# Designing a nanobody against HisH

The target is the imidazole glycerol phosphate synthase subunit HisH from a Marinimicrobia bacterium, or possibly one domain of it: MNKRYALIGIVDYGAGNIGSLSNALTHLQIKHEISSTPKKLSICDGIILPGVGAFQAAIQKLENCDLIPFLKDWAISNKPFLGICLGMQLMLDSSEEDGEHEGLGLIKGKVSPLVDPPRSIHIGWNLVKPVQSFRALQKSEYAYFVHSFACYPEDVDIVIGVTTYGDQFTSMFKRKNMIGVQFHPEKSQRFGLKLLKEFSNKLI

The starting binder is a nanobody of 116 residues: EVQLQASGGGLVQAGGSLRLSCAASRSLLVFPTMGWYRQAPGKQRELVASINSRGTTNYPDSVKGRFAISRDNAENTVYLQMNSLKPEDTAVYYCNTEYGFGRQFWGQGTQVTVSS

This is the structural model for those sequences.
């Protein structure tokens, strides 16, 4: 059998704990390359844009690595593209975190503070409820969240999953090749590992 | 595109009841706020009931205690139970959803006529 396994690029721009994501992919026996350079990432079959921390700082770090044109080109290439937590948020037009800051502009919509949350930071396990058919999310699943801002896509048709913490917010979207998740699949046990595996196998 | 189909209108005697239904083409879970509005001839469209994602309802004084909005997420349907109907409730009733920052979707109206 002469099948080639997918190579997944993890975009390392100096924000977030890439180790946990790498460990999850290794556990799943998924080949991956961690890189901050467009040249190394361009040979991958799919990419994951991770991140934690401040929106504006992450955009600046992406710029410093010359990654912004690469990420925009990848988005139109129709190759698999997964944004995780802050990485999901970076895909939108803009964010209100610490002012008004432009995002990558890949998904129409805005990142805004959680509305009426019980606590200012959403930390812990919560349900991701499907709002349309999606292979990796056929029923409500628990996932691990840590965030104070959420994505509000303009196009309702790309919303795959929603979560309630105070008011409801988008916890998962898919538009063509682009998938965004607000939770951390690398920390979400069975559901998170299933999502990473199906993404890497191009099943979603 | 989001589509809303309102039904259940008709002719009813004063004091009677009607139940309106609004079927959505998308999961109701995606919409933070849903509502019913009405428009009588020569008047502006006015809110008669709303319900948010938490189940909090709101009614104007003209219908409070007589109308009840509810949602059935499994059936993707919003209901308006109208009791103790009066001739001044005669109008075309529209269902509505909101999404994002002020984007609204409207259904086709259903006529409610209350005879004296």
């Amino acid at each position: 059998m002469n099948k080639r396994y997918a190579l997944i690029g993890i975009v390392d721009y100096g924000a977030g704990n890439i180790g946990s994501l790498s460990n999850a992919l290794t556990h799943l026996q998924i080949k991956h390359e961690i890189s901050s350079t467009p040249k190394k990432l361009s040979i991958c079959d799919g990419i994951i844009l991770p991140g934690v921390g401040a929106f504006q700082a992450a955009i600046q770090k992406l710029e410093n690595c010359d990654l912004i044109p690469f990420l925009k080109d990848w988005a139109i290439s129709n190759k698999p593209f997964l944004g995780i937590c802050l990485g999901m948020q970076l895909m939108l037009d803009s964010s209100e975190e610490d002012g008004e800051h432009e995002g990558l502009g890949l998904i129409k919509g805005k990142v805004s503070p959680l509305v009426d949350p019980p606590r200012s930071i959403h930390i812990g396990w919560n349900l991701v409820k499907p709002v349309q058919s999606f292979r990796a999310l056929q029923k409500s699943e628990y996932a691990y969240f840590v965030h104070s801002f959420a994505c509000y896509p303009e196009d309702v048709d790309i919303v795959i999953g929603v979560t309630t913490y105070g008011d409801q917010f988008t916890s998962m979207f898919k538009r063509k090749n682009m998938i965004g998740v607000q939770f951390h699949p690398e920390k979400s046990q069975r559901f998170g590992l299933k999502l990473l595996k199906e993404f890497s196998n191009k099943l979603i | 595109e989001v589509q809303l189909q309102a039904s259940g209108g008709g002719l009813v005697q004063a004091g009677g009841s009607l139940r309106l239904s609004c079927a959505a083409s998308r999961s109701l879970l995606v919409f933070p706020t849903m509502g019913w509005y009405r428009q009588a001839p020569g008047k502006q469209r006015e809110l008669v009931a709303s319900i948010n994602s938490r189940g909090t309802t709101n009614y104007p004084d003209s219908v409070k205690g007589r109308f009840a909005i509810s949602r059935d997420n499994a059936e993707n349907t919003v209901y308006l139970q109208m009791n103790s109907l009066k001739p001044e409730d005669t109008a075309v009733y529209y269902c509505n959803t909101e999404y994002g920052f002020g984007r609204q979707f409207w259904g086709q109206g259903t006529q409610v006529t209350v005879s004296s």

The site on HisH combines hydrophobic residues (Val131, Val156, Val159), an acidic stretch (Glu154, Asp155, Asp157) and strands bearing Lys110, Tyr152, Pro153 and Gln168. Numbering is sequential along each chain and follows no antibody scheme. All structures and binding changes here come from a computer model's assessment of predicted interfaces, with nothing measured. Each round tests one replacement in the template, the best design so far.

1. What happens on changing tyrosine 99 to arginine in CDR3? The result is a large predicted loss. Tyr99 hydrogen-bonds to the backbone of target Pro153 and packs against Pro153, Glu154 and Val156. The variant has no reliable pose, so its contacts are unknown, but a flexible, charged chain is probably a poor substitute for that flat ring.

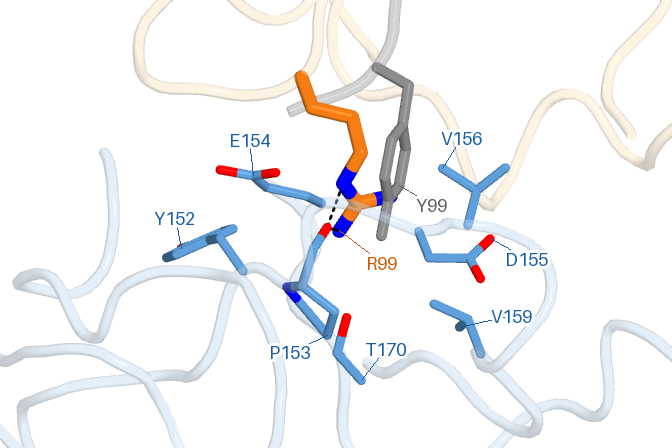
Tyrosine 99 to arginine near Pro153, Glu154 and Val156, with the old side chain gray, the new one orange and target residues blue. In every panel, a dashed line is a polar contact in that particular model; the text counts only contacts that most of the models share.

2. How about tyrosine 99 to histidine? This also ranks far lower, and the model cannot place it with confidence. Histidine keeps a ring, but a smaller, more polar one that may be unable to both cover target Val156 and reach the Pro153 backbone.

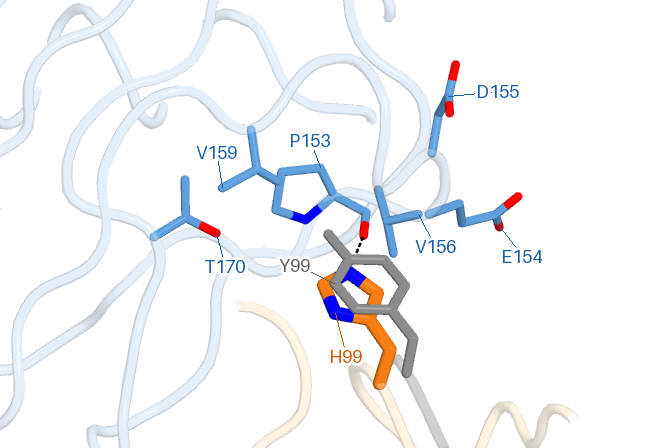
Tyrosine 99 to histidine, shown with target Pro153, Glu154 and Val156.

3. What does phenylalanine 31 to leucine do in CDR1? It scores far below the template. Phe31 only grazes target Val156 and Gln168, and the variant's pose is uncertain, so contacts do not explain the drop. The ring may support the shape of the binder's own loop.

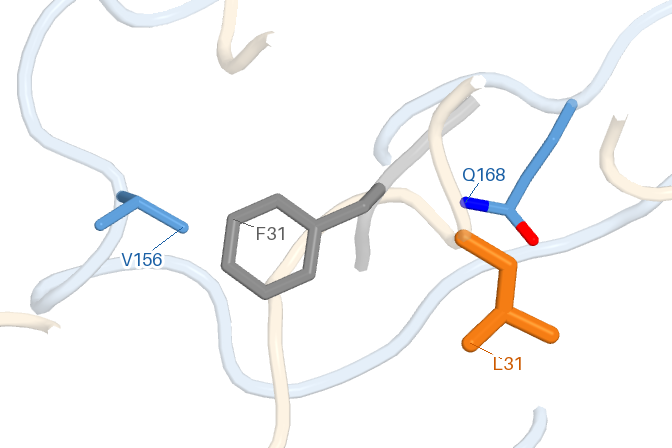
Phenylalanine 31 to leucine, laid onto the earlier design's pose beside target Val156 and Gln168.

4. How does arginine 54 to glycine fare in CDR2? It underperforms in silico. Arg54 forms salt bridges with target Asp116 and Asp167 and rests against Gly166. Glycine, which yields no dependable pose, removes the side chain and frees the backbone, and either could matter.

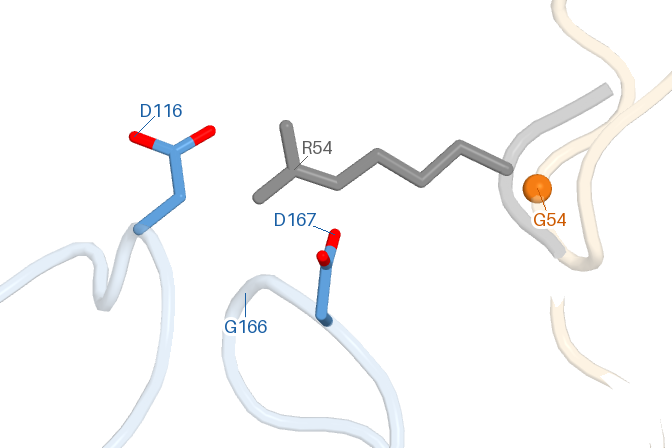
Arginine 54 to glycine, laid onto the earlier design's pose with target Asp116, Gly166 and Asp167.

5. And arginine 54 to aspartate? It ranks about level, so the template stays. Asp54 makes no lasting target contact. Elsewhere, binder Ser53 gains a hydrogen bond to Gln168, Arg26 packs on Asp157 and Leu29 on Val131, while Ser27 loses Val131 and Tyr99 loses Glu154. The salt bridges thus look dispensable, and glycine's problem may be flexibility.

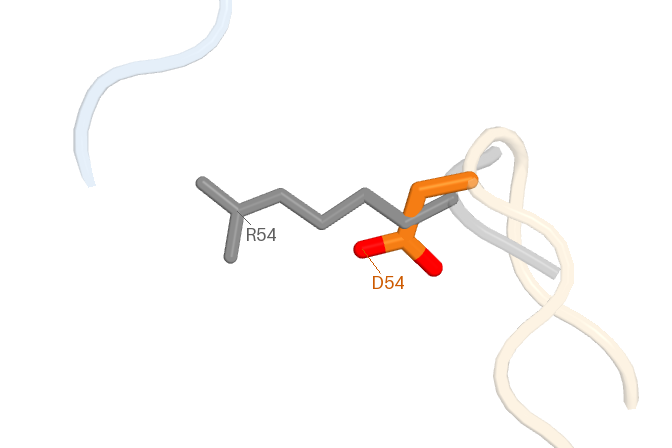
Arginine 54 to aspartate, with the old binder laid onto the new pose and no target residue close enough to draw.

6. What comes of tyrosine 99 to glycine? Another large predicted loss, with no trustworthy pose. Nothing remains of the side chain that lay over target Pro153 and Val156. Taken with arginine and histidine, this suggests that the position needs tyrosine's combination of broad ring and hydroxyl.

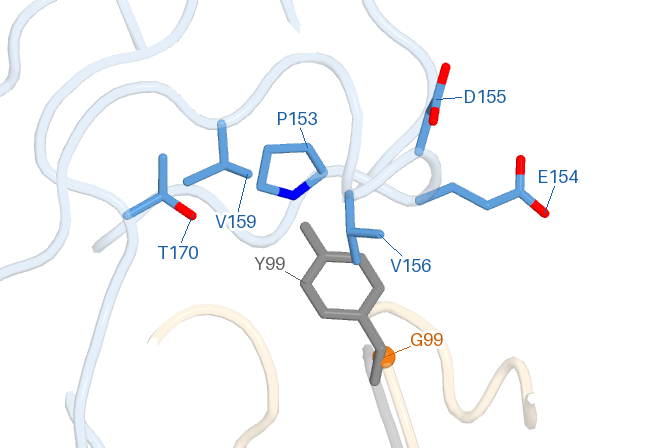
Tyrosine 99 to glycine, shown with target Pro153, Glu154 and Val156.

7. What is the effect of valine 30 to serine in CDR1? The variant ranks far lower. Val30 nestles among target Val131, Val156 and Val159, while the serine version cannot be placed reliably. A small polar side chain presumably covers this greasy patch poorly.

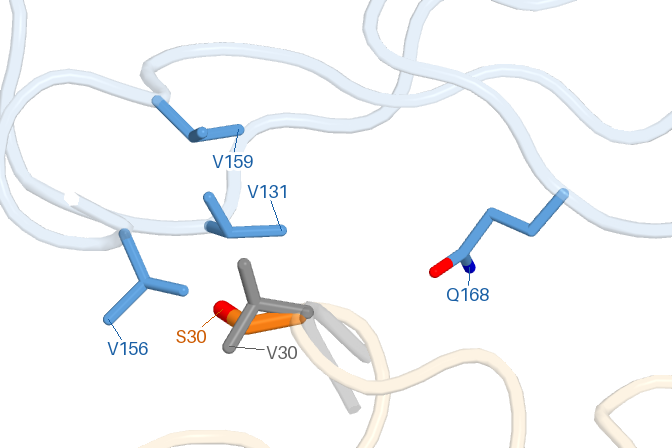
Valine 30 to serine among target Val131, Val156 and Val159.

8. Where does serine 27 to glycine, also in CDR1, land? Below the template. Ser27 lies against target Val131, and the glycine variant has no settled pose. A looser loop may be the cause, since round 5 lost that contact at no net cost.

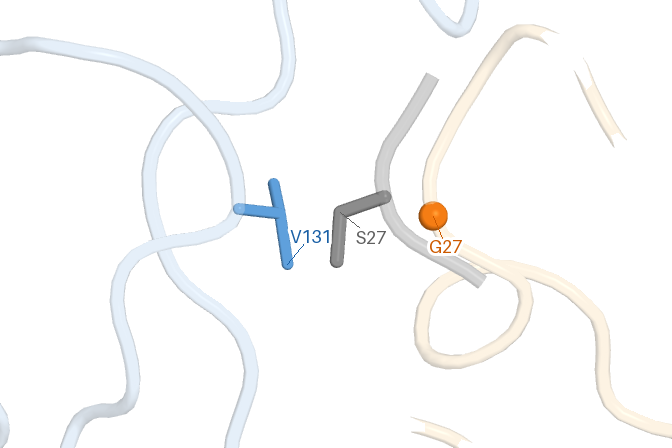
Serine 27 to glycine beside target Val131.

9. How does serine 27 to aspartate compare? It too is a predicted loss, again with an uncertain pose. A charge would sit uneasily beside the hydrophobic target Val131. Both results fit a preference for a small, neutral side chain here.

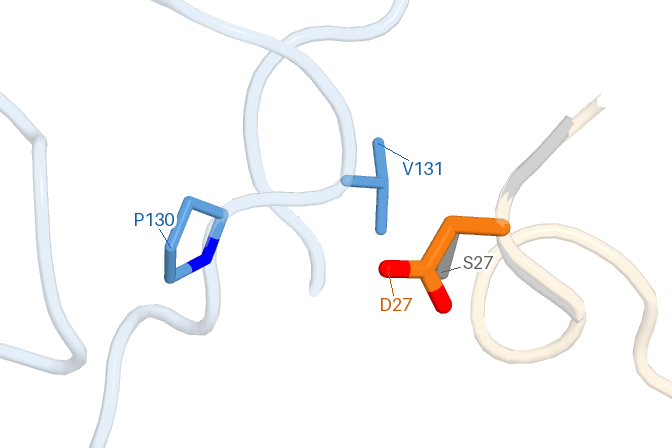
Serine 27 to aspartate near target Pro130 and Val131.

10. What follows from leucine 29 to isoleucine in CDR1? It underperforms in silico and gives no convincing pose. Leu29 hydrogen-bonds to target Gln168 through its backbone, which isoleucine shares, so that contact offers no direct explanation. Branching closer to the backbone might disturb the loop.

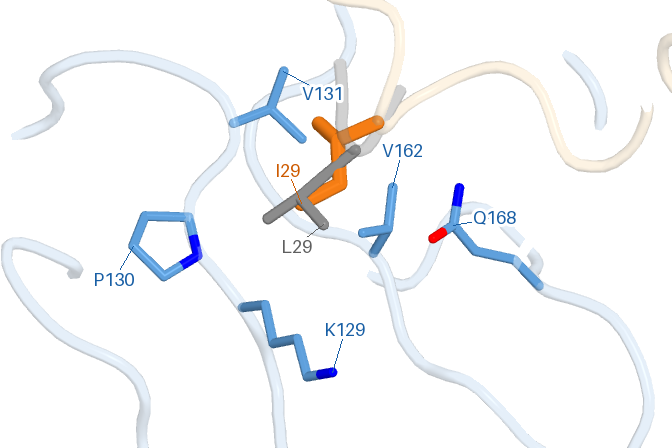
Leucine 29 to isoleucine near target Lys129, Val131 and Gln168.

11. What about arginine 26 to histidine in CDR1? This is a predicted gain and becomes the template. Arg26 made a salt bridge with target Asp157, whereas His26 hydrogen-bonds to it and also packs on Val156. Binder Val30 loses touch with Val159. A compact polar ring seems to suit this border between acidic and hydrophobic surface.

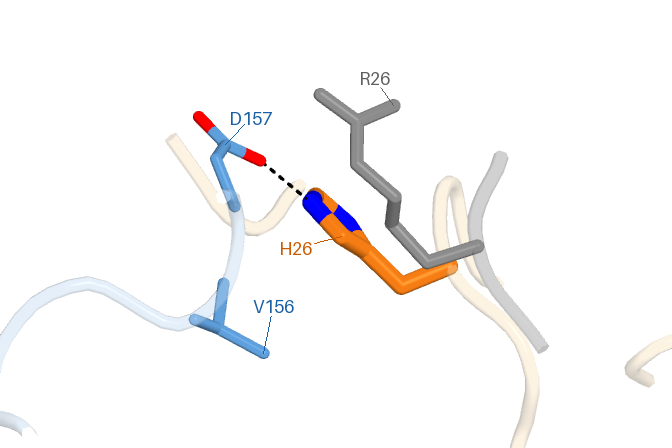
Arginine 26 to histidine beside target Val156 and Asp157.

12. What does glycine 100 to tryptophan bring to CDR3? It outperforms the template in silico and is carried forward with His26. Gly100 had no stable target contact, but Trp100 packs against Tyr152, Pro153 and Gln168, and binder Val30 regains Val159. The large ring probably covers surface that was going unused.

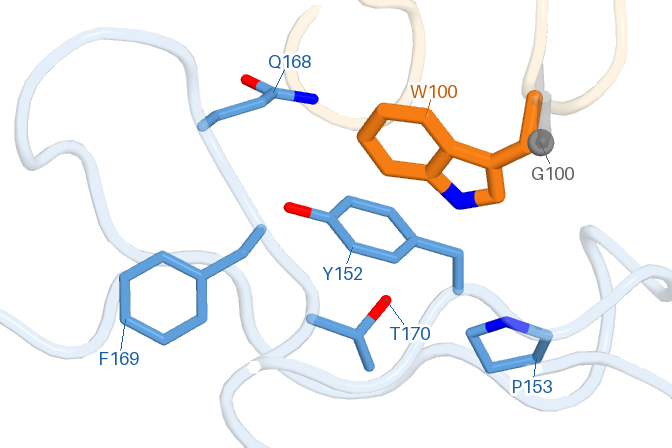
Glycine 100 to tryptophan with target Tyr152, Pro153 and Gln168.

13. How does valine 30 to isoleucine rank? About the same, and the template keeps valine. Ile30 retains the packing on target Val156 and Val159 and the backbone hydrogen bond to Gln168, and adds Val131, which Val30 does not reach in this template. Set beside serine, this suggests that hydrophobic character matters more than an extra carbon.

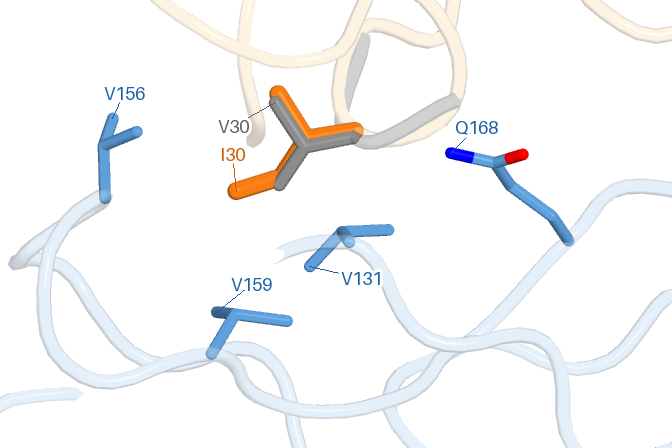
Valine 30 to isoleucine among target Val131, Val156, Val159 and Gln168.

14. What happens with phenylalanine 105 to leucine in CDR3? It scores far below the template. Phe105 packs on target Val156, but Leu105 has no persistent contact, and binder Trp100 loses Gln168. Leucine seems too short to reach the valine, and the ring may also brace the loop.

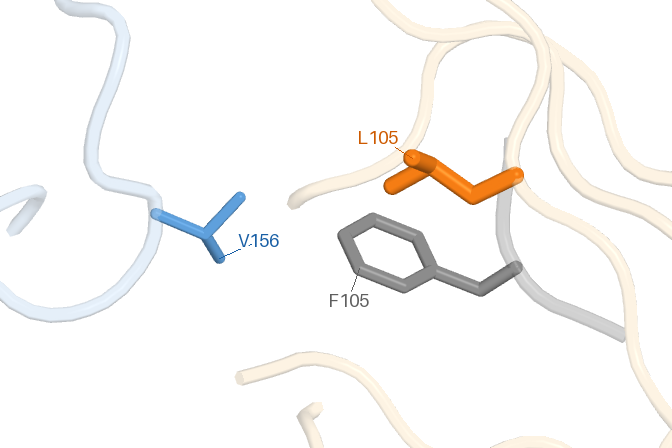
Phenylalanine 105 to leucine beside target Val156.

15. How does phenylalanine 101 to tyrosine do in CDR3? It ranks higher and joins His26 and Trp100 in the template. Phe101 packed on target Lys110 and Tyr152. Tyr101 hydrogen-bonds to the backbones of both and packs on Tyr152 and Glu154. These bonds, plausibly made by the added hydroxyl, appear to outweigh the lost packing of binder His26 on Val156 and Trp100 on Gln168.

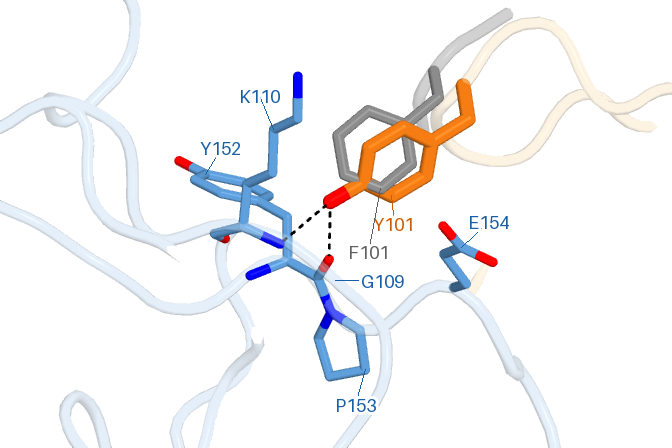
Phenylalanine 101 to tyrosine with target Lys110, Tyr152 and Glu154.

16. What results from arginine 103 to proline in CDR3? A large predicted loss. Arg103 hydrogen-bonds to the backbone of target Glu154, while Pro103, which cannot donate a hydrogen bond, makes no lasting contact. Binder Leu29 gains packing on Val131, but Tyr101 loses its bonds to Lys110 and Tyr152, suggesting that proline reshapes the loop.

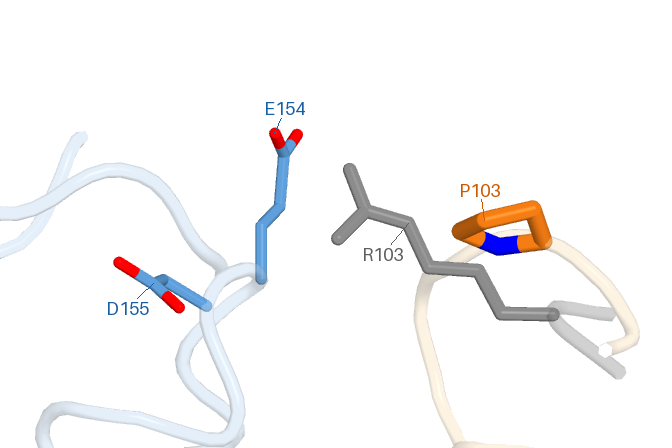
Arginine 103 to proline near target Glu154 and Asp155.

The best design overall comes from round 15 and carries His26, Trp100 and Tyr101. It ranks far higher than the starting nanobody, and its predicted interface is confident: EVQLQASGGGLVQAGGSLRLSCAASHSLLVFPTMGWYRQAPGKQRELVASINSRGTTNYPDSVKGRFAISRDNAENTVYLQMNSLKPEDTAVYYCNTEYWYGRQFWGQGTQVTVSS

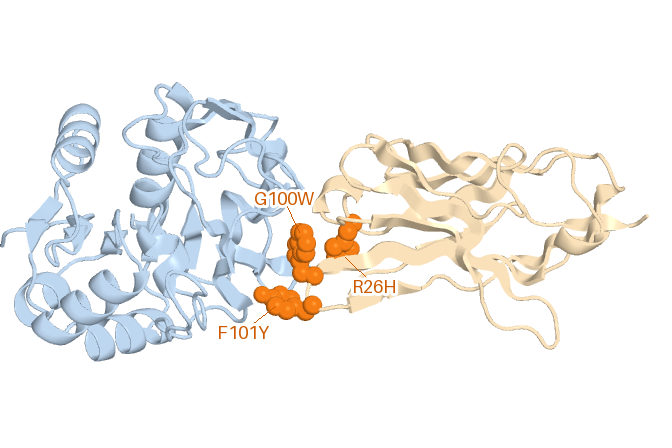
The whole final complex, with the target pale blue, the binder pale orange and side chains that differ from the start as orange spheres.

The predictions favor an aromatic CDR3 laid along target Tyr152 to Val156. That means tyrosine at binder position 99 to bond to the Pro153 backbone, tryptophan at 100 against Tyr152, and tyrosine at 101 to reach the backbones of Lys110 and Tyr152, with Arg103 bonding to the Glu154 backbone. In CDR1 they favor valine or isoleucine at 30 on the target's valine patch, histidine at 26 beside Asp157, and the original Ser27 and Leu29.

They disfavor arginine, histidine or glycine at 99, serine at 30, glycine or aspartate at 27, isoleucine at 29, glycine at 54 and proline at 103. Phe31 and Phe105 are best kept over leucine, however modest their contacts look. Although the site is acidic, the modelled salt bridges seem to count for less than well-fitted rings, hydrophobic packing and hydrogen bonds to the target's backbone.